# Minibinder variants against an HD domain-containing protein

The target is an HD domain-containing protein from Alphaproteobacteria.

Target sequence: MSEPVINNFEHIVAAVKAFHEHEGSGHDWQHIRRVCATAGRLAREENADLDVVMLIALLHDVDDRKLTGDVNTEKTLPAARRIMTEAGIDAAVIETVLKGIGSIGFHKTLSGNVERSLEAKIVSDADQLDAIGAIGIARTFVYGAFKSRQMFDPDEIPMETFTKEQYAANNGSTVAHFFEKLLKLHTMMHTNAGRREGQTRHNMMVDYLDAFFREVDASEEWKLRLEKYRMPRDEPSYVFEDFSEARSMAI

Starting binder: SNAEKAFAEDGEQAPPEYVKEARAFKKALLEAADEEEDSPELLSMIANSSISILRLMAALLALMVNDSGGKRRAAYEKYYDMVKAELERKLQ

A model of the two together, with the target as the first chain:
Amino acid sequence: MSEPVINNFEHIVAAVKAFHEHEGSGHDWQHIRRVCATAGRLAREENADLDVVMLIALLHDVDDRKLTGDVNTEKTLPAARRIMTEAGIDAAVIETVLKGIGSIGFHKTLSGNVERSLEAKIVSDADQLDAIGAIGIARTFVYGAFKSRQMFDPDEIPMETFTKEQYAANNGSTVAHFFEKLLKLHTMMHTNAGRREGQTRHNMMVDYLDAFFREVDASEEWKLRLEKYRMPRDEPSYVFEDFSEARSMAI
Amino acid sequence: SNAEKAFAEDGEQAPPEYVKEARAFKKALLEAADEEEDSPELLSMIANSSISILRLMAALLALMVNDSGGKRRAAYEKYYDMVKAELERKLQ
Repeated sequence: MSEPVINNFEHIVAAVKAFHEHEGSGHDWQHIRRVCATAGRLAREENADLDVVMLIALLHDVDDRKLTGDVNTEKTLPAARRIMTEAGIDAAVIETVLKGIGSIGFHKTLSGNVERSLEAKIVSDADQLDAIGAIGIARTFVYGAFKSRQMFDPDEIPMETFTKEQYAANNGSTVAHFFEKLLKLHTMMHTNAGRREGQTRHNMMVDYLDAFFREVDASEEWKLRLEKYRMPRDEPSYVFEDFSEARSMAI
Repeated sequence: SNAEKAFAEDGEQAPPEYVKEARAFKKALLEAADEEEDSPELLSMIANSSISILRLMAALLALMVNDSGGKRRAAYEKYYDMVKAELERKLQ
């Protein structure tokens, strides 16, 4: 009786899939699946190492402090190393992947001194892309309902710049969250391919909000707020060379 | 690439048998998580699995350990050690 031959990448995919699947759910796995698929497309457009990109995407959150409760796991990446070692991934590839994962953690953005490989930039972009576009719209309203937020408050004024503490304490509507964060995310992409896809998903969100505001007879003030985020469809946003300029325009 | 191919095969087709085995192992782990005694089902799975499936079990346990605390984490570390020992035995 012969056993099926499973390559080392199939070991990791199967383990991550089984880990994230809950009986009758699969929601966490579907997010990972989408991020991996998007990262793969971006990697092809950027001529990046697809195996490295896919490993970073699969494993980038397994040592996250929010998951483990331990700040040191974000620095040492013990589960990511263990998983790749047990799957038989080459040691040089393991170190490359771990360096990539380490460069996309929360603390790395504080100083701006962290260098990211092309592959790490791609995965960072793919993860942020899952927060916008059609999927992002759906995810945002599901999260809003979980947090007991109303969908829309016509009288609110969204807080379009937040401190981290203000953001955590914010109880505004789900529509306000678009203006507070989601309509800005396309300007934060690291790669040209990420910016192109980000523009496409951003335009979809603007079109969605156009329709939403029409259906609820939103005030002219709300329509004017949305207009600040509308991008010209004939000129792709990825031509921005300075992240500061892109952030400025998005506000 | 081989990475993209392996990922795409997860899609809409019937899952490979090893994916079904990973799911069964996770289910058995979750059912055994709060027990102080070793699960006969898990011990049997570990003893009877191929090298390829044991590697998959080890990878899955690494994730389960990392996501767990207290008694549950200790139990998963114990099963991880058993999987590693059996893998080493079969590789010799």

All structures here are predicted, and every shift in binding is a model's assessment of them rather than a measurement.

## L63E

L63E, in binder helix 4, is predicted to impair binding relative to the starting design. A hydrophobic side chain becomes a charged one, but the model places neither design reliably on the target, so no particular contact can be blamed.

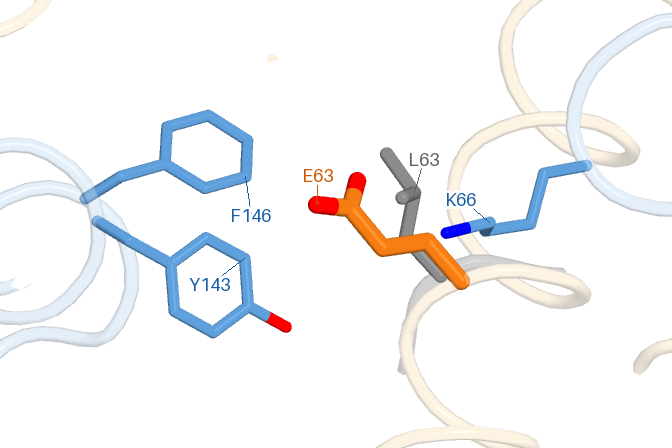
L63E near target Lys66, Tyr143 and Phe146, with the old binder overlaid on the new pose, the old side chain gray, the new one orange and target residues blue. Here and below, any dashes link polar atoms that lie close in one sampled model; some don't hold up in repeat predictions, and the text doesn't count them.

## Y18R and R55K

With Y18R in helix 2 and R55K in helix 4, the modelled interaction gets weaker. The pair removes an aromatic ring and adds positive charge, but without a dependable pose the loss goes unexplained.

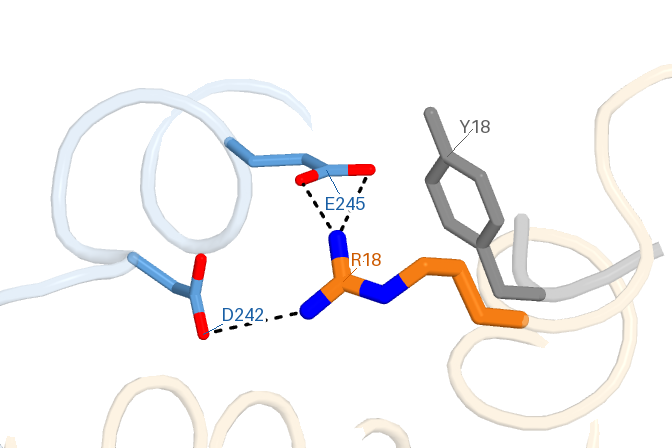
Y18R near target Asp242 and Glu245, with the old binder overlaid on the new pose.

## G11E

The loop change G11E is predicted to be tolerated, leaving binding about the same. Trading flexible glycine for an acid does not settle where the binder sits, and the starting design remains the running best.

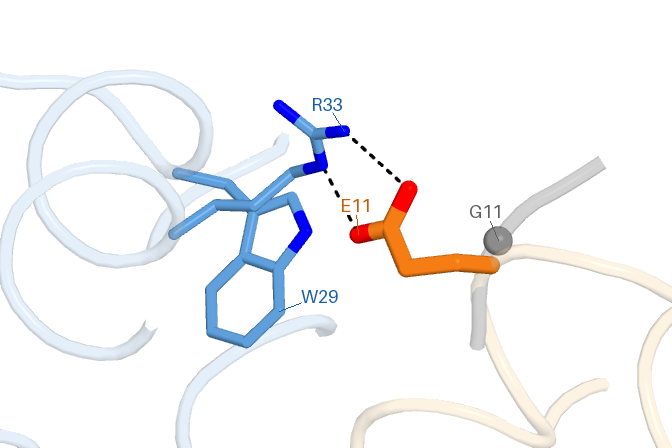
G11E with target Trp29 and Arg33.

## E77K

The E77K mutant is less likely to bind, by the model. It reverses a charge on helix 5, but the placement is still too uncertain to say why that matters.

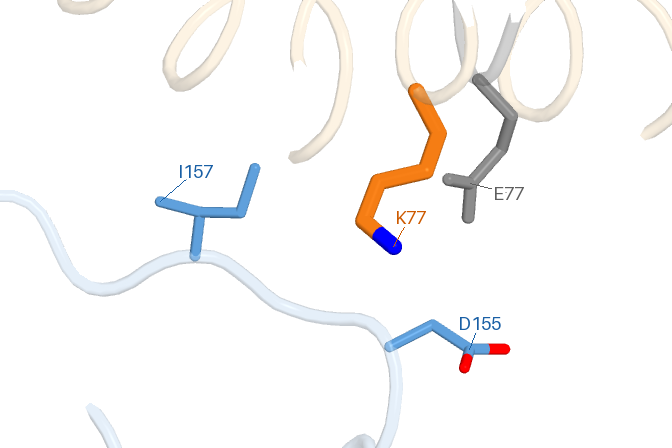
E77K near target Asp155 and Ile157, with the old binder overlaid on the new pose.

## A62T and D67H

Together, A62T and D67H in helix 4 are predicted to boost binding greatly, and the binder now takes a well-defined pose. Its Thr62 rests against target Ala79, Arg82 and Ile83. Its His67 lies against target Phe19, Val62, Leu67 and Thr68, and hydrogen-bonds to the backbone of that valine.

Histidine plausibly suits this largely nonpolar patch better than aspartate, which is costly to strip of water, while threonine offers more packing surface than alanine. The credit cannot be divided, and both changes pass into the new running best.

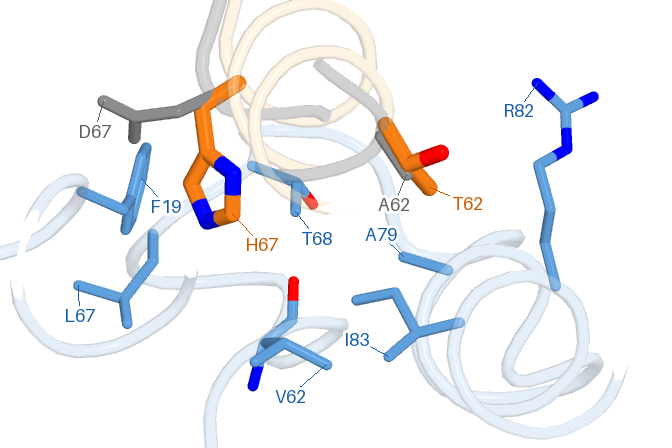
D67H and A62T with target Phe19, Val62, Leu67, Thr68, Ala79, Arg82 and Ile83.

## A59S and L63K

Combining A59S and L63K in helix 4 makes the modelled interaction much weaker. In the running best, binder Ala59 touches target Ile83, and binder Leu63 sits among target Ala15, Val16, Phe19, Val62 and Ile83. The mutant loses its defined pose, probably because it presents a hydroxyl and a charge to a hydrophobic surface.

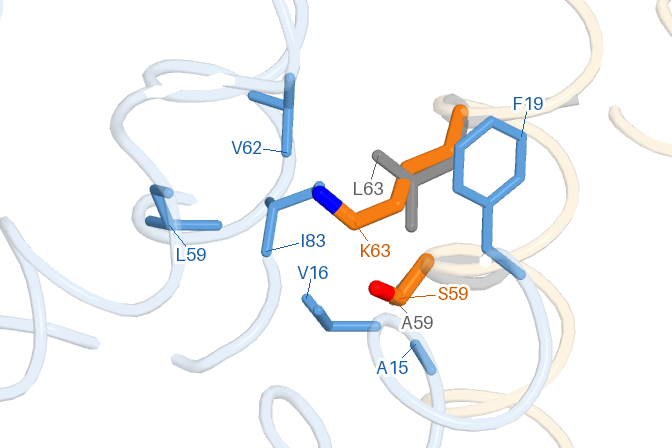
L63K and A59S overlaid on the earlier pose, near target Ala15, Val16, Phe19, Val62 and Ile83.

## A58R

A58R, also in helix 4, is predicted to improve binding. Binder Ala58 has no consistent partner, whereas arginine reaches target Glu86, lying against it, forming a salt bridge and hydrogen-bonding to its backbone. That reach and complementary charge are the likely benefit.

Elsewhere, binder Lys84 gives up its own salt bridge to Glu86, and binder Ala59 leaves target Ile83. Binder Ser1 gains a hydrogen bond to target Asp51, and binder Ala6 meets target Phe9. A58R joins the running best.

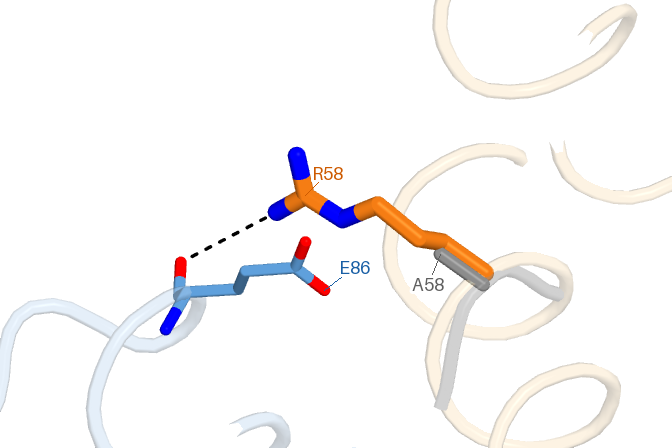
A58R with target Glu86.

## L60K and L63N

The helix 4 pair L60K and L63N is predicted to be severely damaging. Binder Leu60 covers target Ala18 and Phe19, while binder Leu63 contacts target Val16, Phe19, Val62 and Ile83. With both made polar, the model finds no reliable placement, which suggests that the nonpolar cover around Phe19 matters.

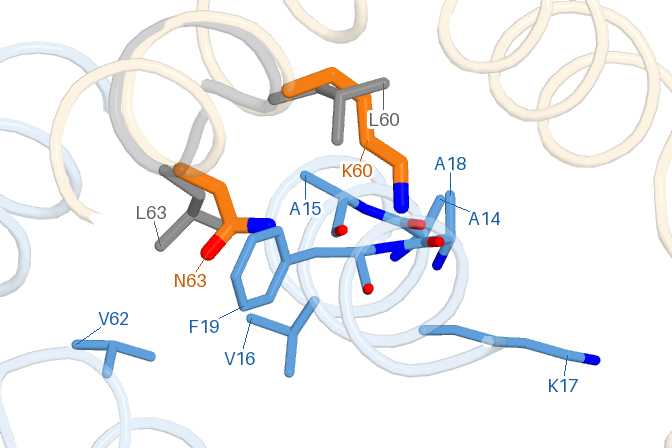
L63N and L60K overlaid on the earlier pose, near target Val16, Ala18, Phe19 and Val62.

## E4K and L60F

A mutant carrying E4K in helix 1 and L60F in helix 4 is far less likely to bind, by the model. Binder Glu4 forms a salt bridge with target Arg44, which lysine cannot keep. Phenylalanine preserves the hydrophobicity of binder Leu60 but may fit poorly against target Ala18 and Phe19. Either change could explain why the pose becomes uncertain.

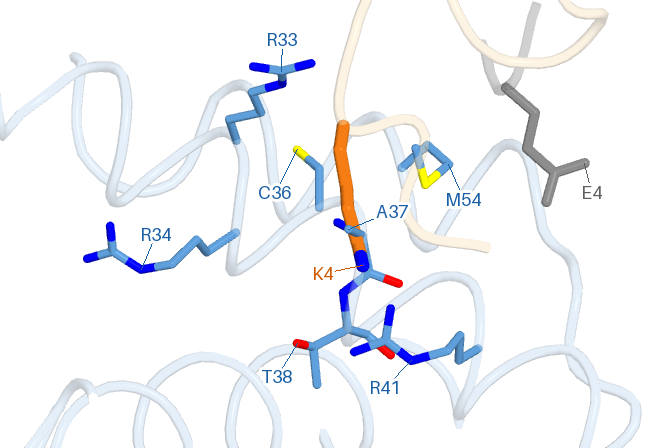
E4K overlaid on the earlier pose, near target Arg33, Arg34, Arg41 and Met54.

## D10E and N66L

D10E in a loop and N66L in helix 4 are together predicted to diminish binding sharply. Binder Glu10 keeps the aspartate's salt bridges to target Lys17 and Arg33, adding contact with target Val13 and a hydrogen bond to target Trp29. The binder's N-terminal backbone also gains hydrogen bonds to target Asp51.

Binder Leu66, however, only rests against target Thr68 and Ala79, whereas Asn66 hydrogen-bonds to target Asp63 and the Val62 backbone. Leaving those polar groups without their partner may outweigh all the gains, though the two changes are not tested separately.

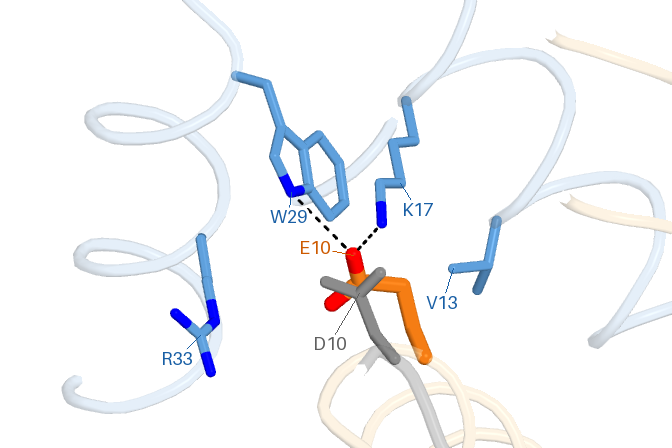
D10E with target Val13, Lys17, Trp29 and Arg33.

## V19Q and L63Y

The modelled interaction gets far weaker with V19Q in helix 2 and L63Y in helix 4. Binder Val19 only grazes target Lys17, so suspicion falls mainly on position 63. Tyrosine may be too bulky, and its hydroxyl too polar, for the leucine's place among target Val16, Phe19, Val62 and Ile83. No clear binding mode remains.

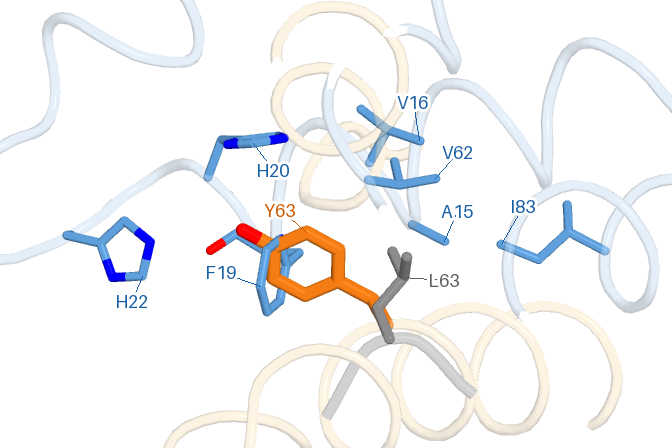
L63Y overlaid on the earlier pose, near target Val16, Phe19, Val62 and Ile83.

## L63E in the running best

L63E, now on a binder carrying A58R, A62T and D67H, is predicted to impair binding severely. This change alone is enough to unsettle the pose. The likely reason is the cost of burying a carboxylate among target Val16, Phe19, Val62 and Ile83, none of which can balance its charge.

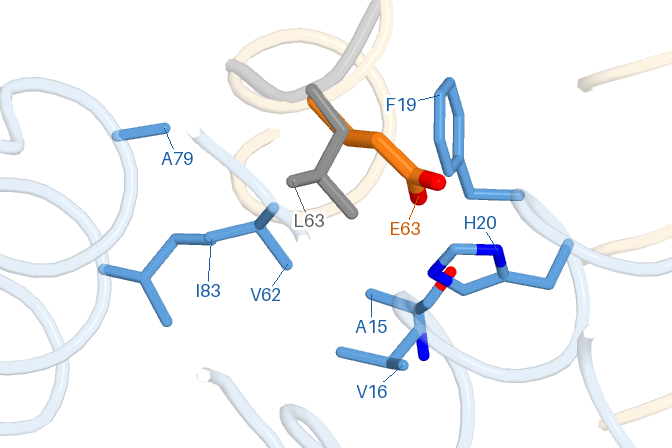
L63E overlaid on the earlier pose, near target Val16, Phe19, Val62 and Ile83.

## L63G

L63G leaves the design much less likely to bind, by the model, and without a settled placement. Glycine adds neither charge nor bulk, so simply vacating the target's hydrophobic pocket appears costly, although glycine may also loosen helix 4. Every replacement tried at binder position 63 is consistent with a need for a nonpolar side chain of about leucine's size.

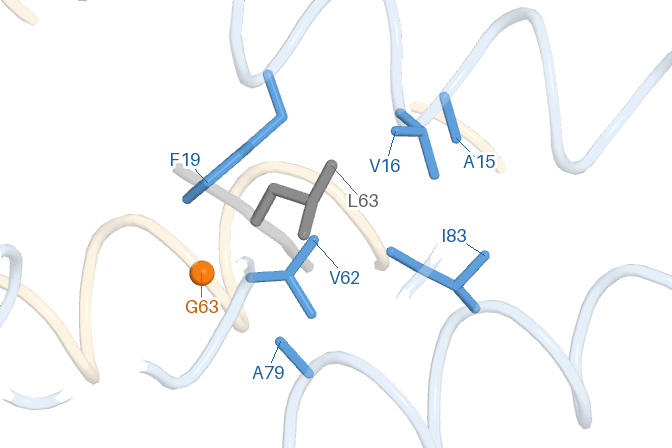
L63G with target Ala15, Val16, Phe19, Val62, Ala79 and Ile83.

## S50N and N66R

Pairing the loop change S50N with N66R in helix 4 is predicted to be highly damaging. Binder Ser50 touches target Glu3, and binder Asn66 hydrogen-bonds to target Val62 and Asp63, but the mutant cannot be placed with confidence. Arginine might seem a good partner for Asp63, yet it may be too long to reproduce those bonds. That would fit the N66L result, though S50N could contribute.

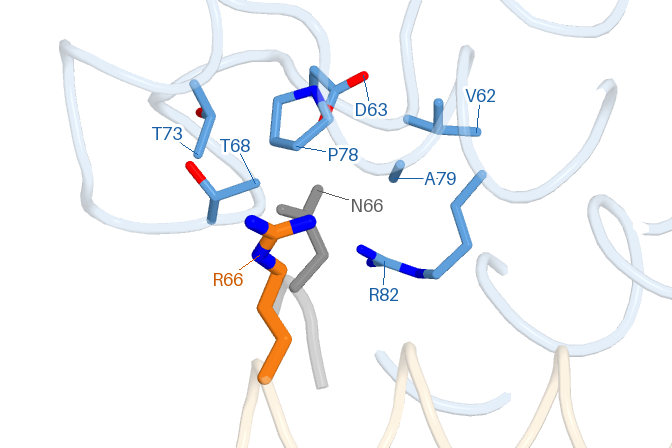
N66R with target Val62, Asp63, Thr68, Ala79 and Arg82.

## L56W and T62Q

With L56W and T62Q in helix 4, the modelled interaction weakens greatly. Binder Leu56 lies against target His11 and Ala14, and binder Thr62 against target Ala79, Arg82 and Ile83. Both replacements are larger, and the loss of a defined pose suggests crowding at one or both sites.

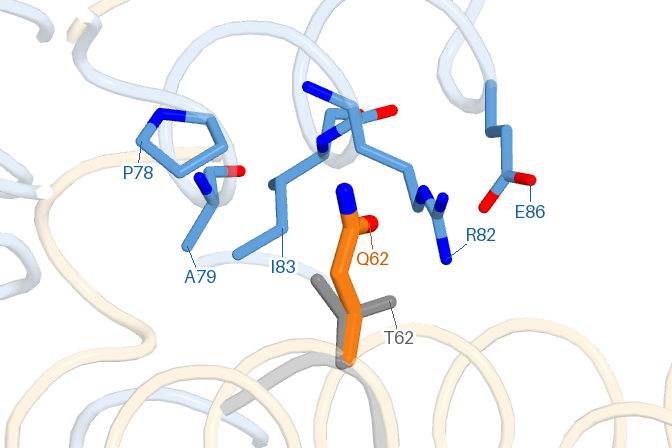
T62Q overlaid on the earlier pose, near target Ala79, Arg82 and Ile83.

## S1I and L56T

S1I at the N-terminus and L56T in helix 4 are jointly predicted to be advantageous. Binder Ile1 makes no lasting contact, giving up the serine's contact with target Leu50 and hydrogen bond to target Asp51. Binder Thr56 sits against target Ala14 and Ala15, where leucine meets His11 and Ala14.

The binder's loop contacts shift too: its Ala14 now meets target Val13 and Ala14, and its Pro15 meets target Glu10. Binder Glu9 no longer sits near the like charge of that glutamate, while binder Ala6 and Phe7 lose contact with target Glu10 and Trp29, respectively. A smaller residue at 56 may let the surfaces settle together, but neither change is isolated. Both enter the running best.

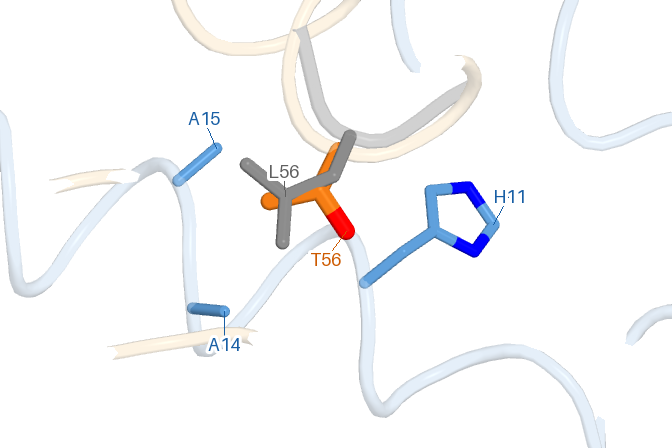
L56T with target His11, Ala14 and Ala15.

## Y80N

Y80N, in helix 5, is predicted to diminish binding greatly. Binder Tyr80 lies against target Arg82 and Glu86 and hydrogen-bonds to the latter, whereas asparagine merely brushes Arg82, apparently too short to do the same job.

Binder Ala14 and Pro15 also lose their target contacts. Binder Phe7 regains target Trp29, and binder Tyr18 gains contact with target Ala14 and a hydrogen bond to target Glu10, but these evidently do not compensate.

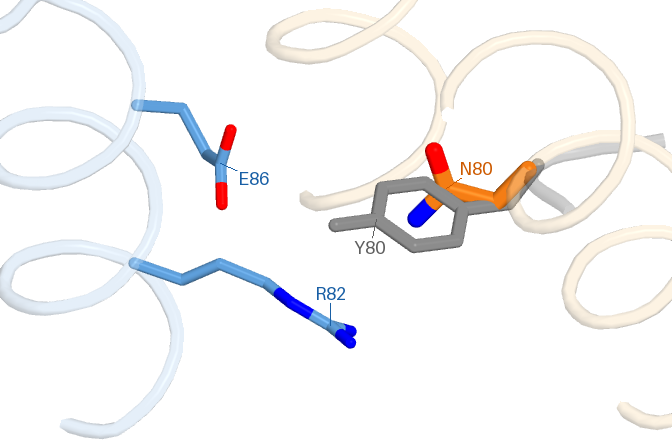
Y80N with target Arg82 and Glu86.

## The design carried forward

The overall best design carries S1I, L56T, A58R, A62T and D67H. By the model, it is far more likely to bind than the starting design, and its interface is confidently predicted.

Final binder: INAEKAFAEDGEQAPPEYVKEARAFKKALLEAADEEEDSPELLSMIANSSISILRTMRALLTLMVNHSGGKRRAAYEKYYDMVKAELERKLQ

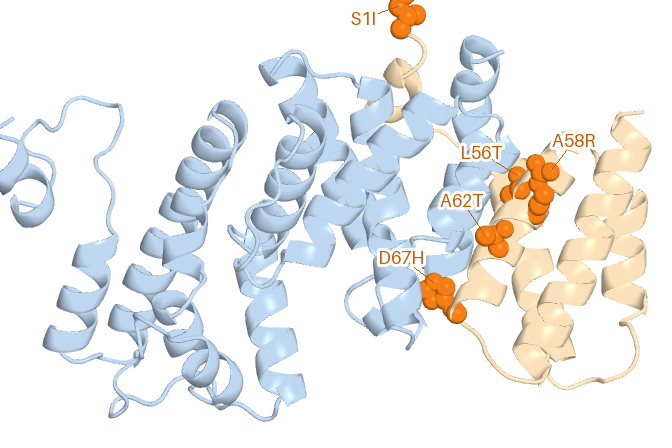
The whole final complex, with the target pale blue, the binder pale orange and side chains that differ from the start as orange spheres.

## What this target wants from a binder

The predictions favor a helix laid across the hydrophobic patch formed by target Val16, Phe19, Val62 and Ile83. Binder Leu63 is the best-supported anchor, with Leu60 and Met64 helping to cover target Phe19. Compact threonines at binder positions 56 and 62 suit the neighboring surfaces, around target Ala14 and Ala79 respectively.

At the rim, the model prefers polar groups with suitable reach. Binder Asn66 and His67 hydrogen-bond to the target backbone at Val62, with Asn66 also engaging target Asp63. Binder Arg58 and Tyr80 converge on target Glu86, one supplying a long cationic side chain and the other a ring and a hydroxyl. Single changes support the choices at 58, 63 and 80, while those at 56, 60, 62, 66 and 67 rest on paired changes.

The predictions argue against charging or emptying binder position 63 and against shortening Tyr80. More tentatively, they disfavor bulkier side chains at 56, 60, 62, 63 and 66, polar groups facing the hydrophobic patch, and trading the hydrogen bonds of Asn66 for nonpolar contact.